User: The target is mitochondrial succinate dehydrogenase assembly factor 2 from ticks (Ixodoidea).

Target sequence: MLENDLVLSTFAAKYLDKFTEDQLLQYDRLINLPSNDWDIYYWATGARETPDEFENEVMALLREHVRNDDRETRYKQPDLP

Starting antibody Fv, each chain numbered sequentially: VH: QVQLLESGAVLARPGTSVKISCKASGFTNTSLMIHWVKQRPGQGLEWIGGNADKLGKIMYDPKFQGRVTITADTSTSTVFMELSSLRSEDTAVYYCARLSNNRFKYWGQGTLVTVSS VL: DIQMTQSPSSLSASVGDRVTITCKASQDIYDYLSWYQQKPEKAPKSLIYYADKLQDGVPSRFSGSGSGTDYTLTISSLQPEDFATYYCLQADLTTATFGGGTKVEIK

Predicted complex (target, then binder):
């Protein structure tokens, strides 16, 4: 999933070396346990509620990251439909 | 099921401190994301601060800055709020609440703190 | 700092009325707006999150709308159990701001 891979790679580049051990565990669970990478995207965009199991500091940061990335994408394009 | 249980009511004197607790149960991860909310009798809800350590950034409402300390014990799934230099206007119910999907989904029952001379 | 202006501060309505409560943020809050119901001597209860998503177990007569800085809670047909105070909230990981509240009284 190309869009999900780009969001996750830019997120990791920004935060991964700054995470505490607990936050690294949260991140590891987020990327390895869901059966569908589209679930992460839907949670990160707020299109679907993040389950309690995955709702943590890392998930909240990912939502902020997606929000900021989405703003920059809109700015780069002339019009949104 | 996730439940938040707060410590019991407190009667305190002005100028002293109070420390109240919020124990989470039914919770499957170590990120508590517990925030504290004040409500004076007959008044609205007022955010105090949260325990989330966002890469070394913990925020308190400026109104409480310097008088409130929020700490957590993840081994017991418990968050604490300590309020010092108590004043009569600190008489209120104090709620803990868990942030989930950018709203307070789970709430404690509230802790009444009464400050009287 | 984000300010949340909630209006009206109070209202009276009859059972069956459509009730509308508004919140205005001092800046864009990206739909991170939630609504709460509070009855006397009880903790608040979550009704709406992400501006328009209904919390499970909340009756469908409650709805949220809006975007950017302007948000609305609507009760389509007021019921006796809806007598309460309602609050909006803007929140993210480390900060939160409540509106001033709206007390709904049933005539």
């Amino acid at each position: 999933m190309l869009e999900n891979d780009l969001v996750l790679s830019t997120f990791a580049a920004k935060y991964l070396d700054k995470f505490t051990e607990d936050q690294l565990l949260q991140y590891d669970r987020l990327i390895n346990l869901p059966s569908n990478d589209w679930d992460i995207y839907y949670w990160a965009t707020g299109a679907r509620e993040t389950p309690d199991e995955f709702e943590n500091e890392v998930m909240a940061l990912l939502r902020e990251h997606v929000r900021n990335d989405d703003r920059e994408t809109r700015y780069k394009q002339p019009d949104l439909p | 099921q996730v439940q938040l249980l707060e410590s019991g009511a407190v009667l305190a004197r002005p100028g002293t401190s109070v420390k109240i607790s919020c124990k989470a149960s039914g919770f499957t991860n170590t990120s508590l994301m517990i925030h504290w909310v004040k409500q004076r009798p007959g008044q609205g809800l007022e955010w105090i601060g949260g325990n989330a350590d966002k890469l070394g950034k913990i925020m308190y409402d400026p109104k409480f800055q310097g008088r409130v300390t929020i700490t957590a014990d993840t081994s017991t799934s418990t968050v604490f709020m300590e309020l010092s230099s108590l004043r009569s206007e600190d008489t209120a119910v104090y709620y803990c609440a868990r942030l989930s999907n950018n709203r307070f989904k789970y709430w404690g029952q509230g802790t009444l703190v009464t400050v009287s001379s | 700092d984000i300010q949340m202006t909630q209006s009206p501060s109070s209202l009276s309505a009859s059972v069956g009325d459509r009730v509308t409560i508004t919140c205005k943020a001092s800046q864009d809050i990206y739909d991170y707006l939630s609504w709460y119901q509070q009855k006397p001597e009880k903790a608040p209860k979550s009704l709406i999150y992400y501006a328009d998503k209904l919390q499970d177990g909340v009756p469908s007569r409650f709805s949220g709308s809006g975007s950017g800085t302007d948000y609305t809670l609507t009760i389509s047909s007021l019921q006796p159990e809806d007598f309460a105070t309602y609050y909006c909230l803007q929140a993210d990981l480390t900060t939160a701001t409540f509106g001033g509240g709206t007390k709904v009284e049933i005539k």

Expert: Every structure and effect described here comes from comparing computed models, not from measurement.

User: Would heavy L99Y + light Y30S + light L93A count as affinity maturation?

Expert: No, it erodes predicted affinity, so the starting design remains the parent. Light Y30 rests against target R67 and R71; serine hydrogen-bonds to both but loses that packing. Light L93 covers target E57, A60 and L61, whereas alanine only grazes A60. Heavy position 99 hardly meets the target either way, so the two shortened light side chains are the likelier cause.

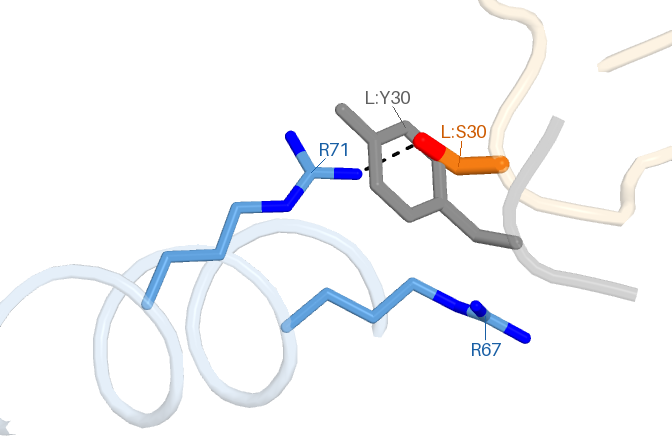
Light Y30S beside target R67 and R71, with the old side chain gray, the new one orange and target residues blue. Each close-up shows one of several predicted models, with close polar atoms joined by dashes; the text counts only contacts that most of the models share.

User: Any binding penalty from heavy T28P + N29F + K54I?

Expert: None; it's a predicted bonus, and this variant becomes the parent. Heavy I54 gives up lysine's salt bridge to target E64, keeps L61 and adds packing against Q23 and E57. Heavy P28 and F29 make no lasting contact, so heavy N29's hydrogen bonds to the target backbone disappear. A hydrophobic side chain against the target's helices plausibly outweighs those losses, though no swap is tested alone.

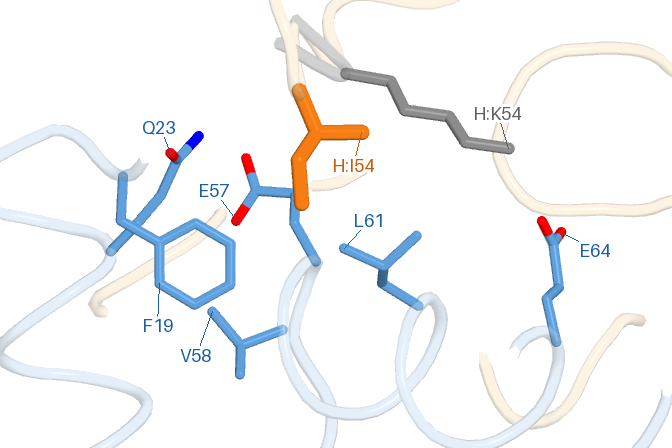
Heavy K54I among target F19, Q23, E57, V58, L61 and E64.

User: What does heavy S100Y + light Y30N do to affinity?

Expert: It lowers predicted affinity sharply, and the parent stays. Heavy S100 only brushes target D52 and E55, while light Y30 lies against target R67 and R71. The variant cannot be placed reliably on the target, so there are no new contacts to explain the drop.

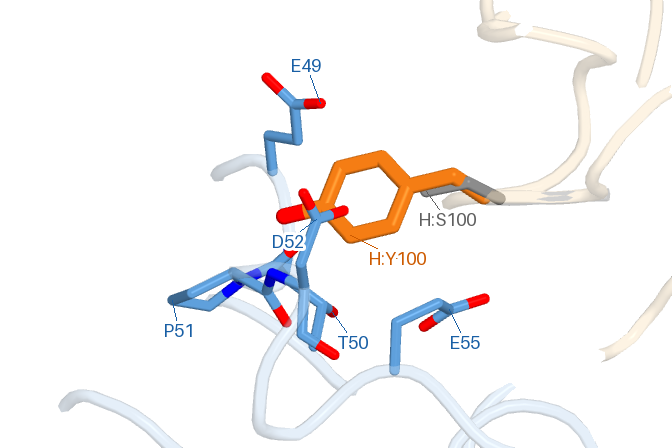
Heavy S100Y, laid onto the parent's pose, near target E49, T50, D52 and E55.

User: Does heavy M33Y + R98K cost us anything in binding?

Expert: Yes, much of the predicted binding is lost. In the parent, heavy M33 sits against target N56 and E57, and heavy R98 hydrogen-bonds to the backbone of target E55. A rigid ring may fit poorly, or lysine may miss that bond, but the variant's position is too uncertain to tell.

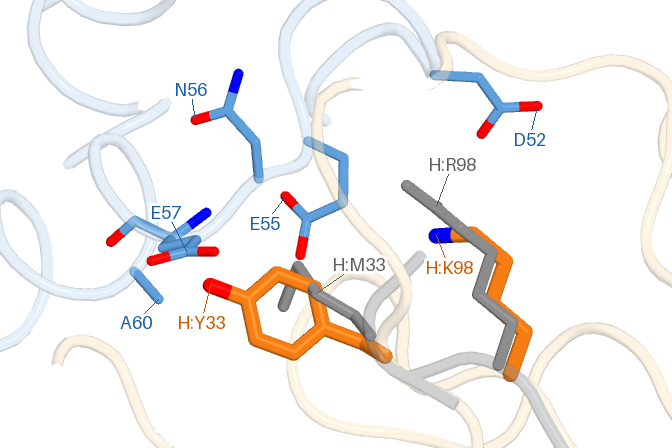
Heavy M33Y + R98K near target D52, E55, N56, E57 and A60.

User: Is heavy I54L + N101S an affinity-maturing change?

Expert: No, modelled affinity erodes badly. Heavy N101, in CDR-H3, fits against target loop residues E49 and T50 and hydrogen-bonds to both the side chain and backbone of T50. Serine bonds only to target E55, perhaps being too short to span the loop. Heavy L54 still meets target E57 and L61, but neighbouring heavy L55 loses target Y15 and K18, so either swap may contribute.

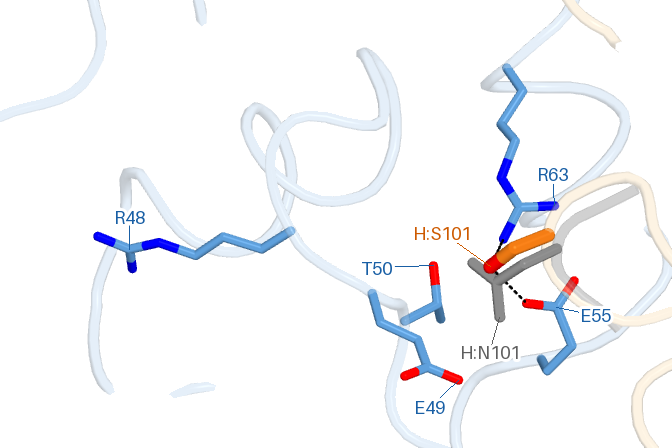
Heavy N101S with target R48, E49, T50, E55 and R63.

User: Is there a binding penalty from heavy S31D + M33L + N101S?

Expert: Yes, a large predicted penalty. Heavy S101 again lacks the bonds to target T50. Heavy D31 gains hydrogen bonds to target Q26 and the E57 backbone, but puts a negative charge beside that glutamate. Heavy L33 preserves methionine's packing, which points suspicion toward the lost loop bonds and the charge repulsion.

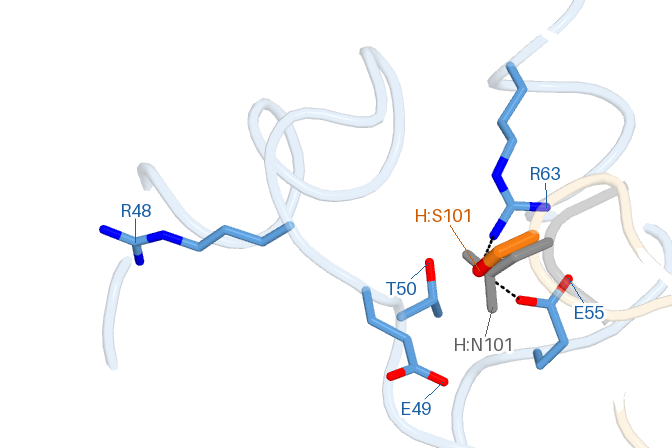
Heavy N101S in this variant, near target E49, T50, E55 and R63.

User: How does light Y30D + D92A affect affinity?

Expert: It lowers computed affinity. Light D30 forms a salt bridge with target R71 but gives up the ring's packing on R67 and R71. Light A92 removes a negative charge near target E64. Both look sensible electrostatically, which suggests that a ring lying along the arginines is worth more than a matching charge.

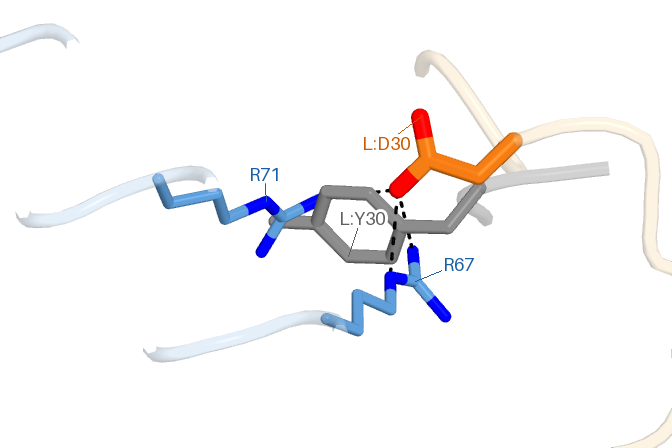
Light Y30D beside target R67 and R71.

User: Do we give up any binding with heavy S31F + N102L?

Expert: Yes, a great deal is predicted to go. Heavy S31 touches target N56, while the bulkier phenylalanine finds no stable partner. Heavy L102 leans on target R63 but cannot make asparagine's hydrogen bond to it. Hydrophobic replacements may suit these polar spots poorly, though their effects cannot be separated.

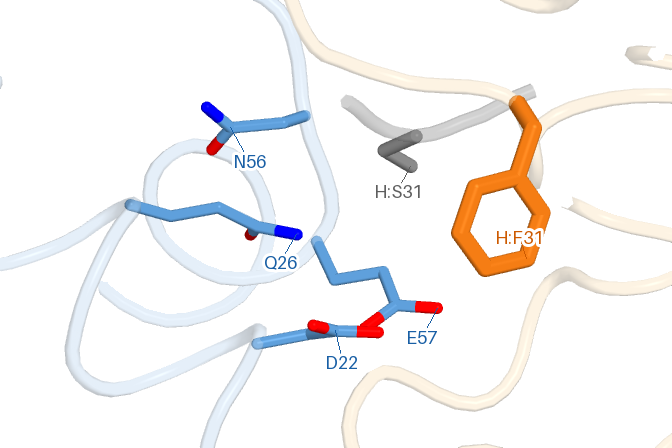
Heavy S31F near target D22, Q26, N56 and E57.

User: Would light Y32W + Y49F be considered affinity-maturing?

Expert: Yes, it matures predicted affinity, and this variant becomes the parent. Light Y32 packs against only target R67, whereas tryptophan spreads across R63, E64 and R67. Light F49, a framework residue, stays against target E49 without tyrosine's hydrogen bond. The broader ring on the target helix is the likelier source of the gain, although the swaps come together.

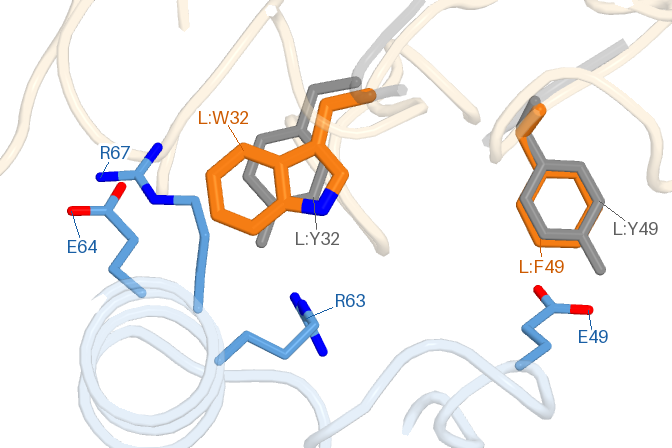
Light Y32W + Y49F with target E49, R63, E64 and R67.

User: Does heavy N101F + light Y50P carry a binding penalty?

Expert: Yes, a severe one in the predictions, so the parent stays. Heavy F101 settles against target T45, G46 and R63, abandoning asparagine's hold on E49 and T50. Light P50 loses tyrosine's contact with target G46 and its hydrogen bond to R63. The new packing apparently cannot replace what is lost.

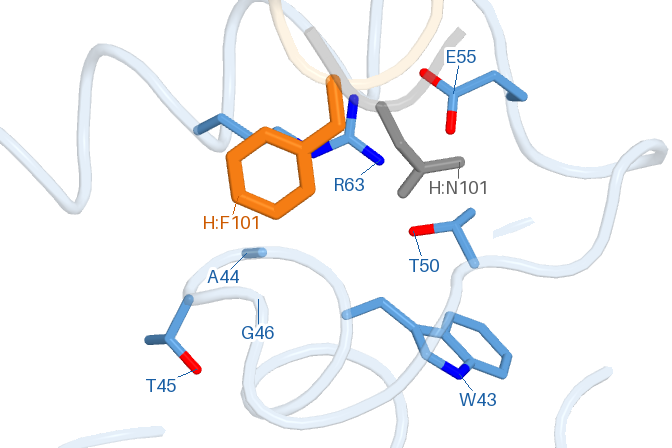
Heavy N101F among target T45, G46, T50, E55 and R63.

User: What happens to affinity with heavy D53R + light Y30F?

Expert: Nothing meaningful; predicted affinity holds steady and the parent is kept. Heavy R53 turns a like-charge pairing with target E57 into a salt bridge, while heavy S31 loses its bond to that residue's backbone. Light F30 still lies on target R67 and R71 without the hydrogen bond to R71. The hydroxyl may be dispensable, or gains and losses may cancel.

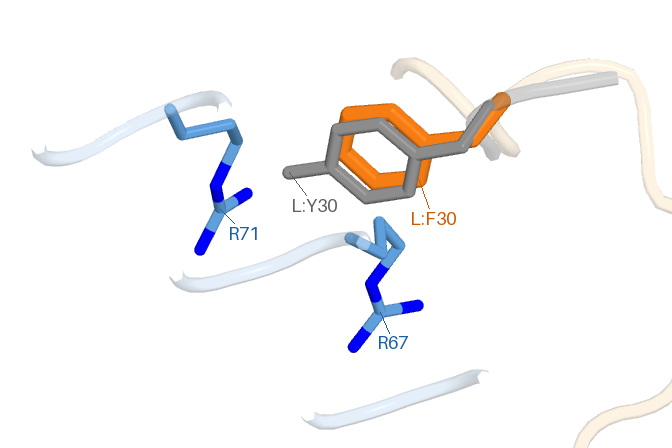
Light Y30F beside target R67 and R71.

User: Does heavy F27W + heavy I54V + light Y30F cost any binding?

Expert: No cost; modelled binding holds about level, and the parent stays. Heavy W27 loses phenylalanine's contact with target D52 and E53, though heavy P28 picks up target D52. Heavy V54 covers less than isoleucine but retains target E57 and L61. Light F30 again keeps both target arginines, supporting the idea that the ring matters most there.

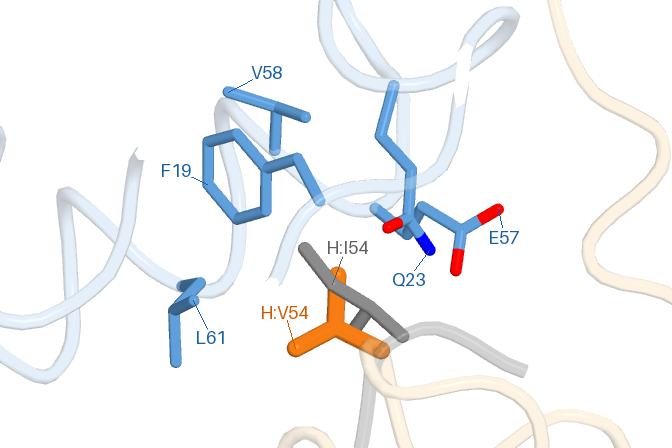
Heavy I54V among target F19, Q23, E57, V58 and L61.

User: Does heavy D53T + light L93D mature affinity?

Expert: No, it is expected to erode it. Heavy T53 removes a negative charge near target E57 but scarcely reaches that residue. Light D93 loses leucine's packing on target A60 and brings a carboxylate up against target E64. Trading hydrophobic contact for repulsion probably outweighs any relief.

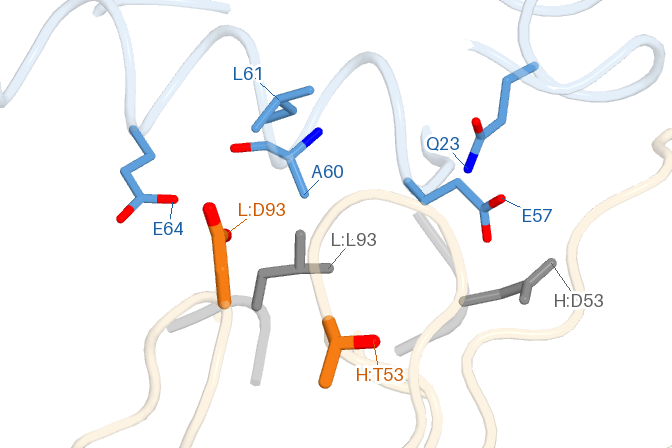
Light L93D + heavy D53T near target Q23, E57, A60, L61 and E64.

User: Any penalty to binding from heavy K105H + light W32D?

Expert: Yes, a predicted penalty. Heavy K105 forms salt bridges with target E49 and D52, while histidine, shorter and mostly neutral, holds neither. Light D32 pairs with target R67 but sacrifices tryptophan's broad packing and sits near the like charge of target E64. Either swap could account for the decline.

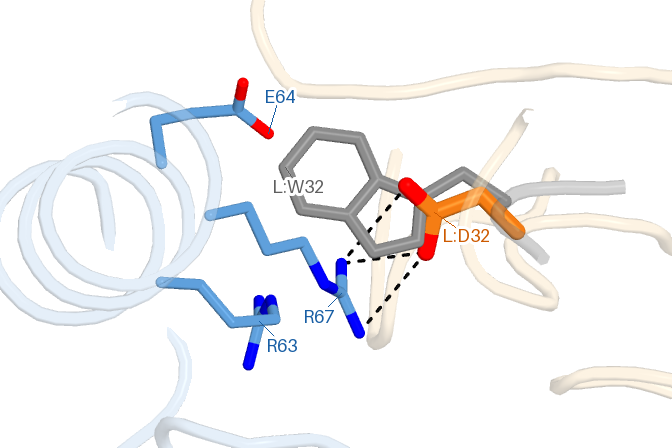
Light W32D beside target R63, E64 and R67.

User: What does heavy S31G + R103I do to affinity for the target?

Expert: It lowers computed affinity greatly. Heavy G31 still hydrogen-bonds to the backbone of target E57, through its own backbone, but lacks serine's packing. Heavy I103 loses arginine's salt bridge to target E49, and light Y50 lets go of target R63. The missing charge and a more flexible CDR-H1 may both matter.

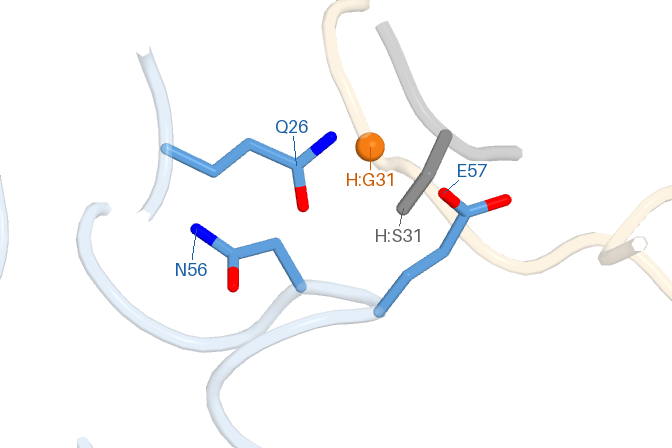
Heavy S31G near target Q26, N56 and E57.

User: Which design comes out best overall?

Expert: The one carrying heavy T28P + N29F + K54I and light Y32W + Y49F. It is predicted to bind far better than the starting design, with a confidently modelled interface.

Its sequence: VH: QVQLLESGAVLARPGTSVKISCKASGFPFTSLMIHWVKQRPGQGLEWIGGNADILGKIMYDPKFQGRVTITADTSTSTVFMELSSLRSEDTAVYYCARLSNNRFKYWGQGTLVTVSS VL: DIQMTQSPSSLSASVGDRVTITCKASQDIYDWLSWYQQKPEKAPKSLIFYADKLQDGVPSRFSGSGSGTDYTLTISSLQPEDFATYYCLQADLTTATFGGGTKVEIK

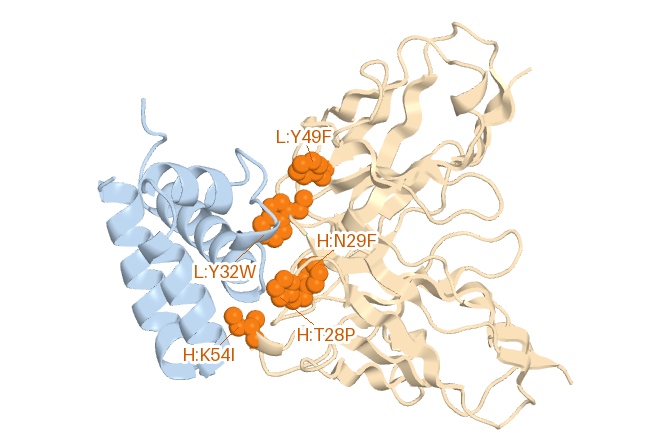
The final complex, with the target pale blue, the binder pale orange and side chains that differ from the start as orange spheres.

User: What does this target want from a binder?

Expert: The predictions favor broad packing on its helices and polar partners for its acidic loop, though each position's role is inferred from grouped swaps. On the helices, that means tryptophan at light 32 across target R63, E64 and R67, tyrosine or phenylalanine at light 30 against target R67 and R71, and leucine at light 93 on target A60. Isoleucine at heavy 54 suits the patch around target L61, with valine apparently tolerated.

At the loop, they favor heavy N101 hydrogen-bonding to target T50, heavy R98 holding the backbone of target E55, and positive charges at heavy 103 and 105 facing target E49 and D52. Nearby, they favor keeping the small, polar heavy S31, along with heavy N102 and light Y50 as partners for target R63.

They disfavor replacing the light 30 or 32 rings with small polar residues, even for a salt bridge, adding acidic side chains beside target E57 or E64, and exchanging the polar contacts of CDR-H3 for hydrophobic bulk.